The target, a transcription regulator: MNELNTLIANKILKEELTYRLRNKYSVTQFCKTVGITRGVFYRTYVDMPDMFCDVIQYNIRQHFRNHRNCDTEQIIFAFLEHIDQTRLFYTNIYHLVSKNKSRHICQEIRNTFFQELQKHLHSSKYSNVHIKSITSVLFSHVTDWLVHEREKNACDIYNEVRFMLAKKV

The starting design, an 80-residue minibinder: MSPEMRRAAERMKREVERMAAAARDPEVKAVLRAIAGSVDPDGDGDLNPLFRVLFEDAYRLPEEDKRRIAPLLRPVIEAN

This is the structural model for those sequences.
Amino acid sequence: MNELNTLIANKILKEELTYRLRNKYSVTQFCKTVGITRGVFYRTYVDMPDMFCDVIQYNIRQHFRNHRNCDTEQIIFAFLEHIDQTRLFYTNIYHLVSKNKSRHICQEIRNTFFQELQKHLHSSKYSNVHIKSITSVLFSHVTDWLVHEREKNACDIYNEVRFMLAKKV
Amino acid sequence: MSPEMRRAAERMKREVERMAAAARDPEVKAVLRAIAGSVDPDGDGDLNPLFRVLFEDAYRLPEEDKRRIAPLLRPVIEAN
């Protein structure tokens, strides 16, 4: 899809999902907010999880673009800080995706992070298997954080995953 | 609207109007003019007219035009 619709979706979802817990958020609600028909929405997206995926992938790509000159430790820590600063946004999306039984969305998001980290580390000491492992461990800890461990901050989560960033030959 | 948003909106309008003037396809020209006209730098910062035009009409633009417009729109949308 085009980047223009992604910019709008990102803005609207940030406004709707960042400041309070949401048990649901529908295509109808999104369309009412923007002032478009459901038919116009479906020209771009299959359903709300599809739009959530597009927006999360956009945020991941922007994160790596904005930190392209940072090392691995810096980019991972900054990613966790970003999640912490807008925690409810990510928590709401995780819950709404889970209620729709859209497990493939979670895989697509992880794969996007893996691909971005792989590009960032293209001439580095890390193998692709190691990069995939970093991604998997990171997302497992972030998921637990958002669902079960709300008292922890970005530094706490970073300390849980930093062992994966040690060099392995 | 904030001074940062006003500056971004003015830049976006100038550049998109330039693109509209250069466009040969009347439909592309019309969509670009609608995008530029959807934001008033002297207004209250309501972006719903912009969002509506983008969702309804922007898909008809060439991919190159969409790529040029995205960085112009990002600061307008994000400054709000």

The binder lays its third and fourth helices across a largely hydrophobic site. On one side, the target's first helix offers Leu4, Leu7, Ile8 and Ile12, edged by the charged Glu3 and Lys11. On the other, target Phe30, Val34, Ile36 and Val40 form a nonpolar patch bordered by Arg43. All structures and outcomes here are computer predictions, not measurements. Each variant is built on, and compared with, the best design so far: the incumbent.

## Variant 1: Two aromatics and an acid

The changes are Glu56→Tyr + Ile77→Trp + Asn80→Asp. Glu56 rests on target Val40 and hydrogen-bonds through its backbone to Arg43. Ile77 touches target Leu7 and Lys11, and Asn80 also meets that lysine.

The modelled interface deteriorates sharply. Tyr56 adds target Ile36, Trp77 keeps the same partners, and Asp80 forms a salt bridge with Lys11 but sits near target Glu15. That repulsion, or tryptophan's bulk, may outweigh the gains.

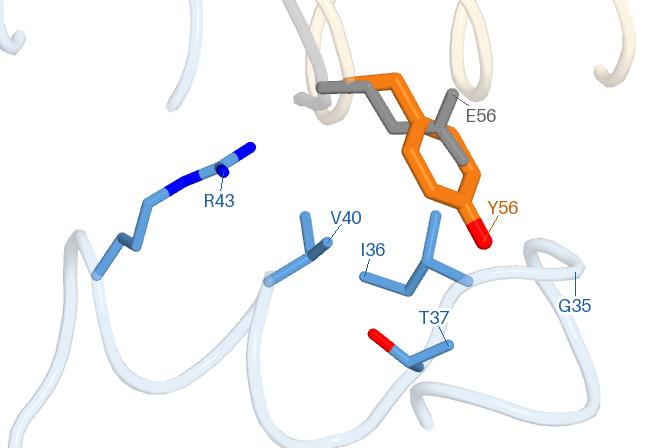
Glu56→Tyr near target Ile36, Val40 and Arg43, with the old side chain gray, the new one orange and target residues blue. In every panel, a dashed line is a polar contact in that particular model; some don't hold up in repeat predictions, and the text doesn't count them.

## Variant 2: Leucine, methionine and arginine

Next comes Phe51→Leu + Ala58→Met + Ile77→Arg. Phe51 lies against target Ile8 and Ile12, Ala58 grazes target Leu4, and Ile77 covers Leu7 and Lys11.

The deterioration is severe, and the binder can no longer be placed reliably. There are no new contacts to interpret, though an arginine beside the target's positive Lys11 is a plausible liability.

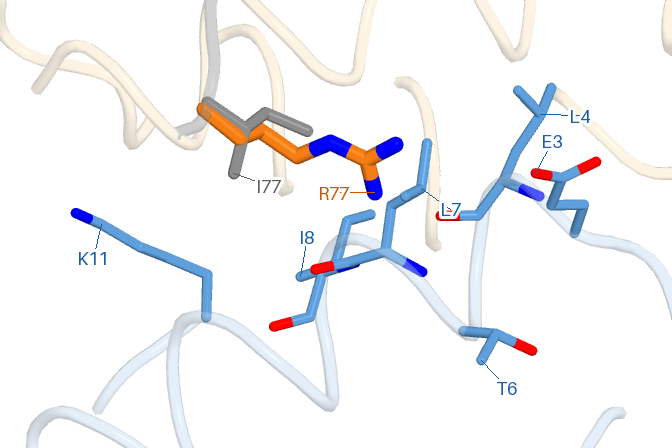
Ile77→Arg, overlaid on the incumbent's pose near target Leu7, Ile8 and Lys11.

## Variant 3: A pair of tyrosines

Phe51→Tyr + Ile77→Tyr alters two residues facing the target's first helix, one over Ile8 and Ile12, the other over Leu7 and Lys11.

Again the modelled interface deteriorates greatly. Tyr51 retains both partners, while Tyr77 leans on target Leu7 and Ile8 and meets Lys11 through a backbone hydrogen bond. Polar hydroxyls or added bulk may fit this nonpolar surface poorly.

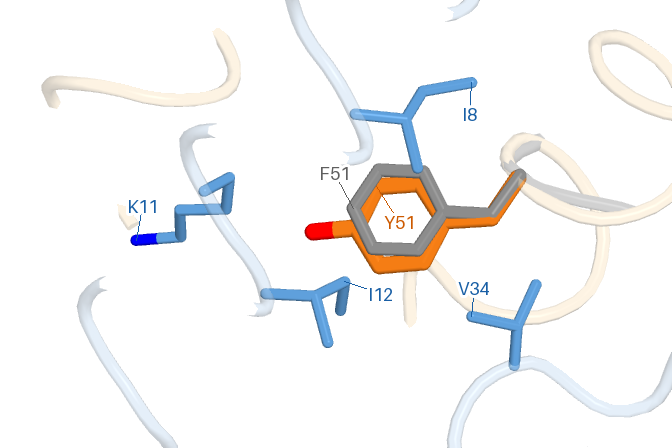
Phe51→Tyr beside target Ile8, Lys11, Ile12 and Val34.

## Variant 4: Branched side chains

In Phe55→Ile + Lys66→Leu, the outgoing phenylalanine reaches target Asn5, Ile8, Phe30, Ile36 and Tyr45, and the lysine lies along target Leu4.

The result is a much poorer modelled interface. Ile55 touches target Ile8, Ile36 and Val40 but misses Phe30, and Leu66 trades Leu4 for target Met1. A short, branched side chain at 55 may not reach deeply enough, although either change could contribute.

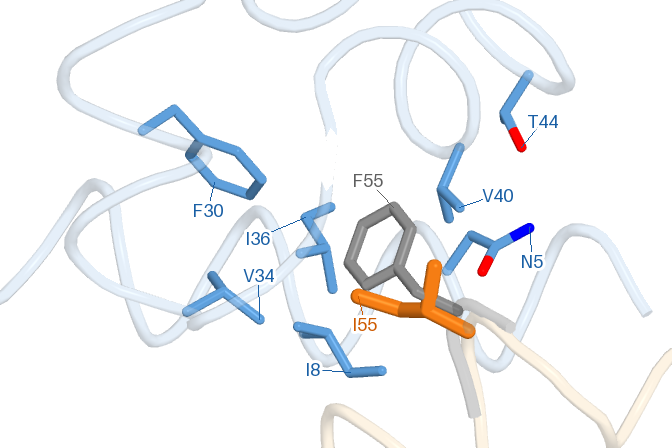
Phe55→Ile among target Ile8, Phe30, Ile36 and Val40.

## Variant 5: Valine and tyrosine

Phe51→Val + Glu56→Tyr replaces the ring over target Ile8 and Ile12 and the glutamate next to target Val40 and Arg43.

The modelled interface improves, making this the incumbent. Val51 contacts target Ile8 and Val34. Tyr56 spreads over Ile36 and Val40, keeps the Arg43 bond and hydrogen-bonds to the backbone of target Thr37. Broader coverage of this patch may help, but neither change is tested alone.

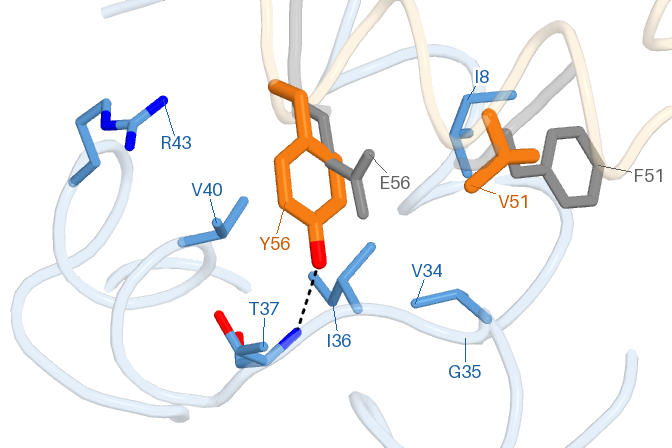
Phe51→Val and Glu56→Tyr with target Ile8, Val34, Ile36, Thr37 and Val40.

## Variant 6: Two glutamates

Tyr56→Glu + Pro75→Glu removes the new ring from target Ile36, Thr37 and Val40, and replaces a proline that has no lasting target contact.

The modelled interface holds about level, so the incumbent stays. Glu56 keeps only target Val40 and the backbone bond to Arg43, and Glu75 finds no steady partner. The tyrosine's extra contacts seem dispensable, unless Glu75 offsets their loss.

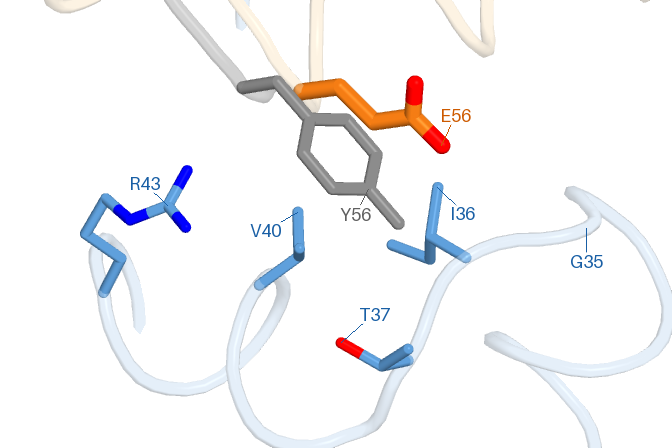
Tyr56→Glu near target Ile36, Thr37, Val40 and Arg43.

## Variant 7: Phenylalanine and glutamate

Here the pairing is Val51→Phe + Pro75→Glu. Val51 touches target Ile8 and Val34, while Pro75 sits off the interface.

This combination improves the modelled interface and is carried forward. Phe51 spans target Ile8, Lys11 and Ile12, and binder Asn48 and Arg52 gain hydrogen bonds to the target backbone at Thr33 and Val34. Glu75 still has no steady contact. The ring may cover the site better, and removing a proline may stabilize the binder's fourth helix.

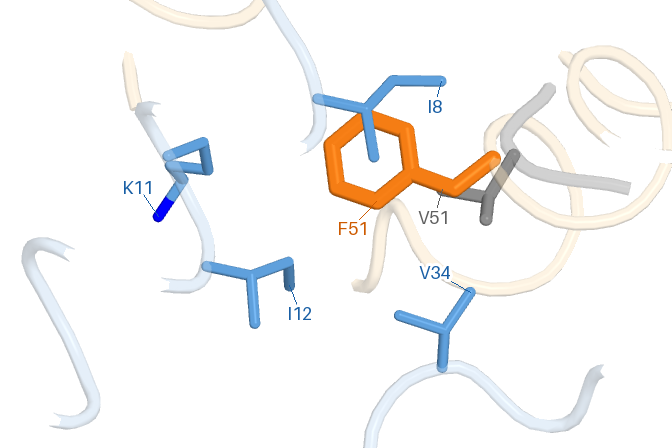
Val51→Phe beside target Ile8, Lys11, Ile12 and Val34.

## Variant 8: Changes on both helices

This variant combines Phe55→Met + Tyr56→Glu + Ala70→Leu. Phe55 now touches target Asn5, Ile8, Phe30, Val34, Ile36 and Val40. Tyr56 covers the last two, and Ala70 meets only target Glu3.

The modelled interface improves, and all three changes enter the incumbent. Met55 contacts target Ile8, Phe30 and Ile36, and its backbone joins that of Glu56 in bonding to Arg43. Leu70 adds target Leu4 and Leu7, while binder Arg74 loses its salt bridge to Glu3. Methionine's flexibility or leucine's reach could explain the gain.

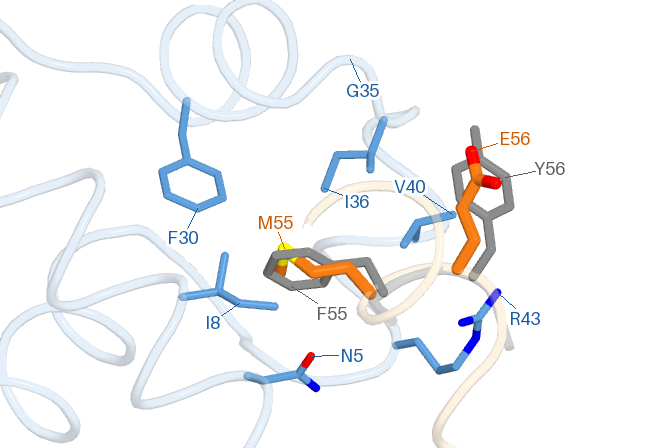
Phe55→Met and Tyr56→Glu among target Ile8, Phe30, Ile36, Val40 and Arg43.

## Variant 9: A hydroxyl and a charge

Tyr59→Phe + Lys66→Glu trims the ring resting on target Arg43 and reverses the charge lying against target Met1 and Leu4.

Little changes in the quality of the modelled interface, and the incumbent remains. Both replacements keep the same partners, though binder Glu63 and Arg67 lose contacts with Met1. The ring and the carbon chain probably matter more than their polar tips.

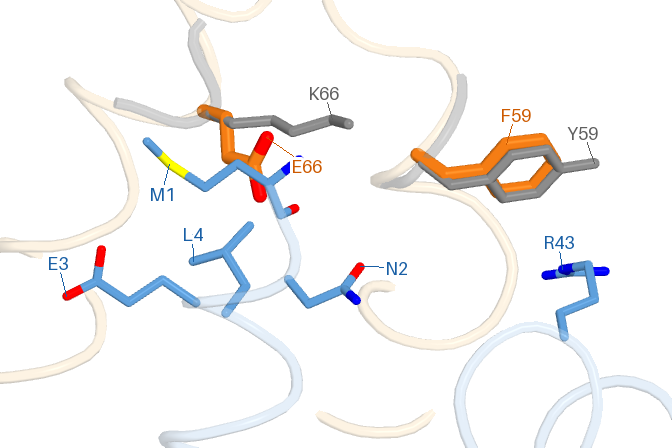
Tyr59→Phe and Lys66→Glu with target Met1, Leu4 and Arg43.

## Variant 10: Tryptophan and tyrosine

With Tyr59→Trp + Arg74→Tyr, the departing residues are the ring on target Arg43 and an arginine that now only brushes target Leu7 and Tyr58.

The modelled interface is essentially unchanged, and neither change is kept. Trp59 still lies on Arg43, and Tyr74 settles against Leu7. Position 59 appears to accept various aromatics, whose flat faces suit an arginine neighbor.

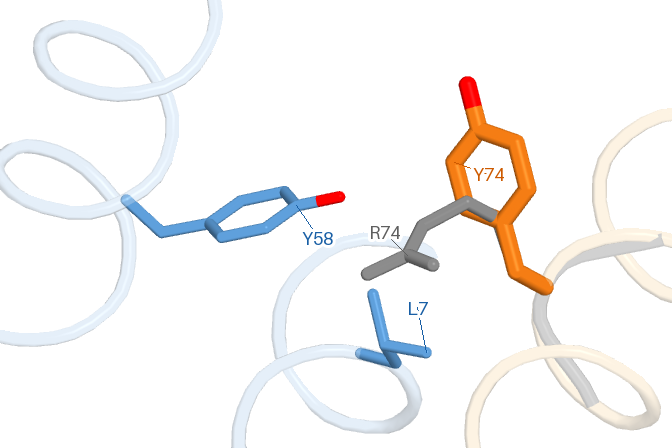
Arg74→Tyr near target Leu7 and Tyr58.

## Variant 11: Replacing two positive charges

Lys66→Val + Arg67→Leu makes two neighbors nonpolar. Both originally touch target Met1, and Lys66 also reaches Leu4.

The modelled interface neither improves nor deteriorates appreciably, leaving the incumbent in place. Val66 and Leu67 reproduce those contacts, while binder Glu63 loses its hydrogen bond to Met1. Positive charge seems unnecessary at this edge.

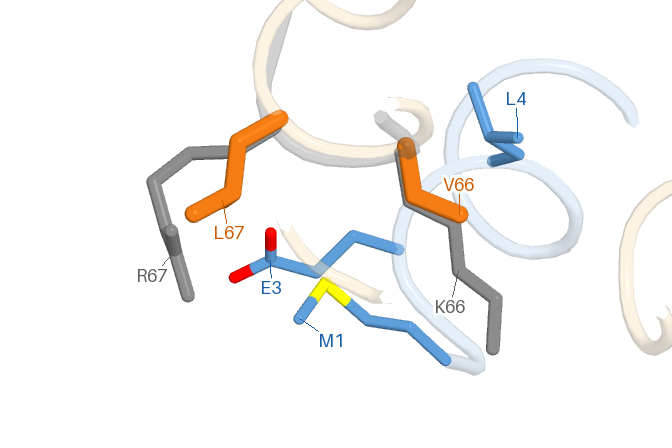
Lys66→Val and Arg67→Leu beside target Met1, Glu3 and Leu4.

## Variant 12: Asparagine and aspartate

Met55→Asn + Tyr59→Asp exchanges the methionine on target Ile8, Phe30 and Ile36, along with the ring on target Arg43.

The modelled interface deteriorates. Asn55 retains only Ile36, and Asp59 makes no stable contact despite a charge that complements arginine. Both side chains are probably too short and polar to replace the lost packing.

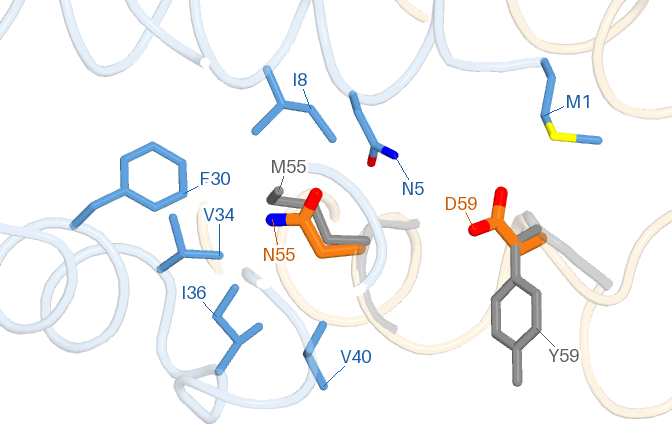
Met55→Asn and Tyr59→Asp with target Ile8, Phe30, Ile36 and Val40.

## Variant 13: Along the fourth helix

In Leu73→Met + Ile77→Asp, both old residues touch target Leu7, with Leu73 also on Leu4 and Ile77 on Lys11.

Together they cause the modelled interface to deteriorate. Met73 shifts to target Leu7 and Ile8, and Asp77 gives up Leu7 while forming a salt bridge with Lys11. Binder Asn80 loses its hydrogen bond to that lysine. The ion pair may not repay the lost nonpolar contact, though Met73 could share the blame.

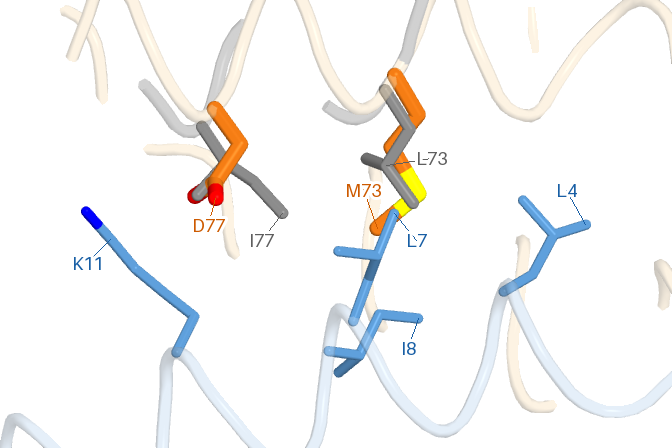
Leu73→Met and Ile77→Asp facing target Leu4, Leu7, Ile8 and Lys11.

## Variant 14: Leucine, glutamine and alanine

The changes are Met5→Leu + Glu56→Gln + Leu70→Ala. Binder Met5 has no steady target contact, Glu56 meets target Val40 and Arg43, and Leu70 covers target Glu3, Leu4 and Leu7.

The modelled interface comes out about even, and the incumbent stands. Leu5 stays off the interface and Gln56 keeps the glutamate's contacts. Ala70 touches only Glu3, which regains its salt bridge with binder Arg74, perhaps in compensation. This hints that Met55 drove the gain in variant 8, without isolating it.

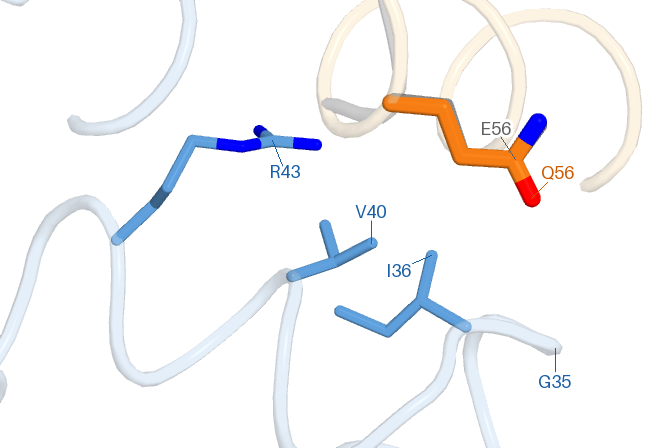
Glu56→Gln near target Ile36, Val40 and Arg43.

## Variant 15: Three polar side chains

Phe51→Gln + Glu63→Asp + Ile69→Arg replaces the ring on target Ile8, Lys11 and Ile12, the glutamate bonded to target Met1, and the isoleucine against target Leu4.

The modelled interface deteriorates drastically, with no dependable placement of the binder. Putting polar groups at two hydrophobic contacts is a likely cause, though their effects cannot be separated.

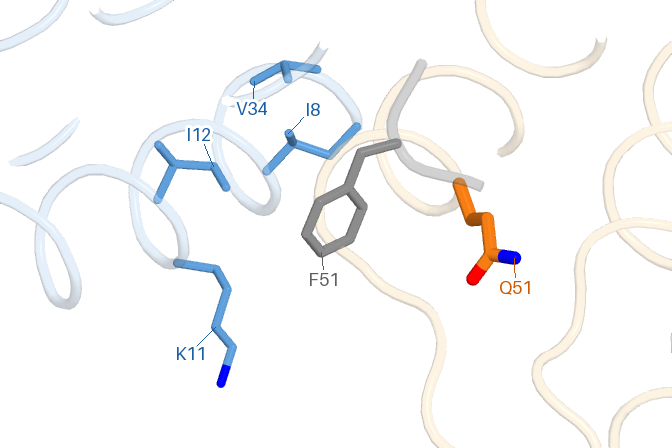
Phe51→Gln, overlaid on the incumbent's pose near target Ile8, Lys11 and Ile12.

## What the target asks of a binder

The best design overall is variant 8: MSPEMRRAAERMKREVERMAAAARDPEVKAVLRAIAGSVDPDGDGDLNPLFRVLMEDAYRLPEEDKRRILPLLREVIEAN

It differs from the start by Phe55→Met + Ala70→Leu + Pro75→Glu, and its modelled interface is much improved and confidently predicted.

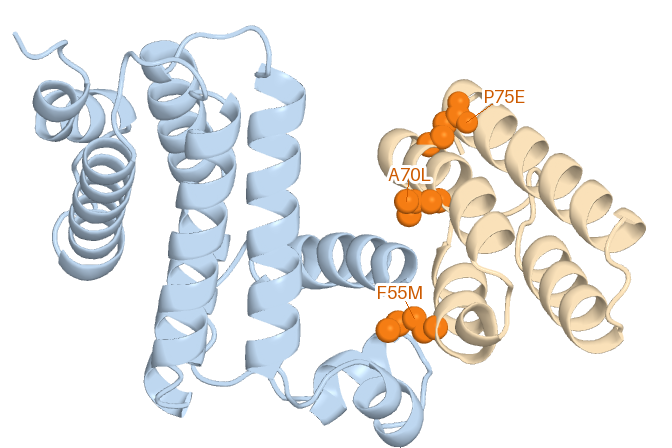
The final complex, with the target pale blue, the binder pale orange and the changed side chains Met55, Leu70 and Glu75 as orange spheres.

The predictions favor nonpolar coverage of the target's first helix: binder Phe51 and Leu54 around Ile8, and Ile69, Leu73 and Ile77 along Leu4 and Leu7. Valine can serve at 51, and leucine or alanine at 70. At 55 they favor a hydrophobic side chain long enough to reach target Phe30, methionine in the best design. Target Arg43 is met by an aromatic at 59 and by backbone hydrogen bonds from 55 and 56.

Binder positions 56, 66, 67 and 74 appear permissive. Judging from combined changes, the predictions disfavor polar groups at 51, short side chains at 55 and 59, arginine at 69, and charged or aromatic residues at 77. Neither variant that adds a salt bridge to target Lys11 comes out ahead, so preserving the hydrophobic fit looks like the first priority.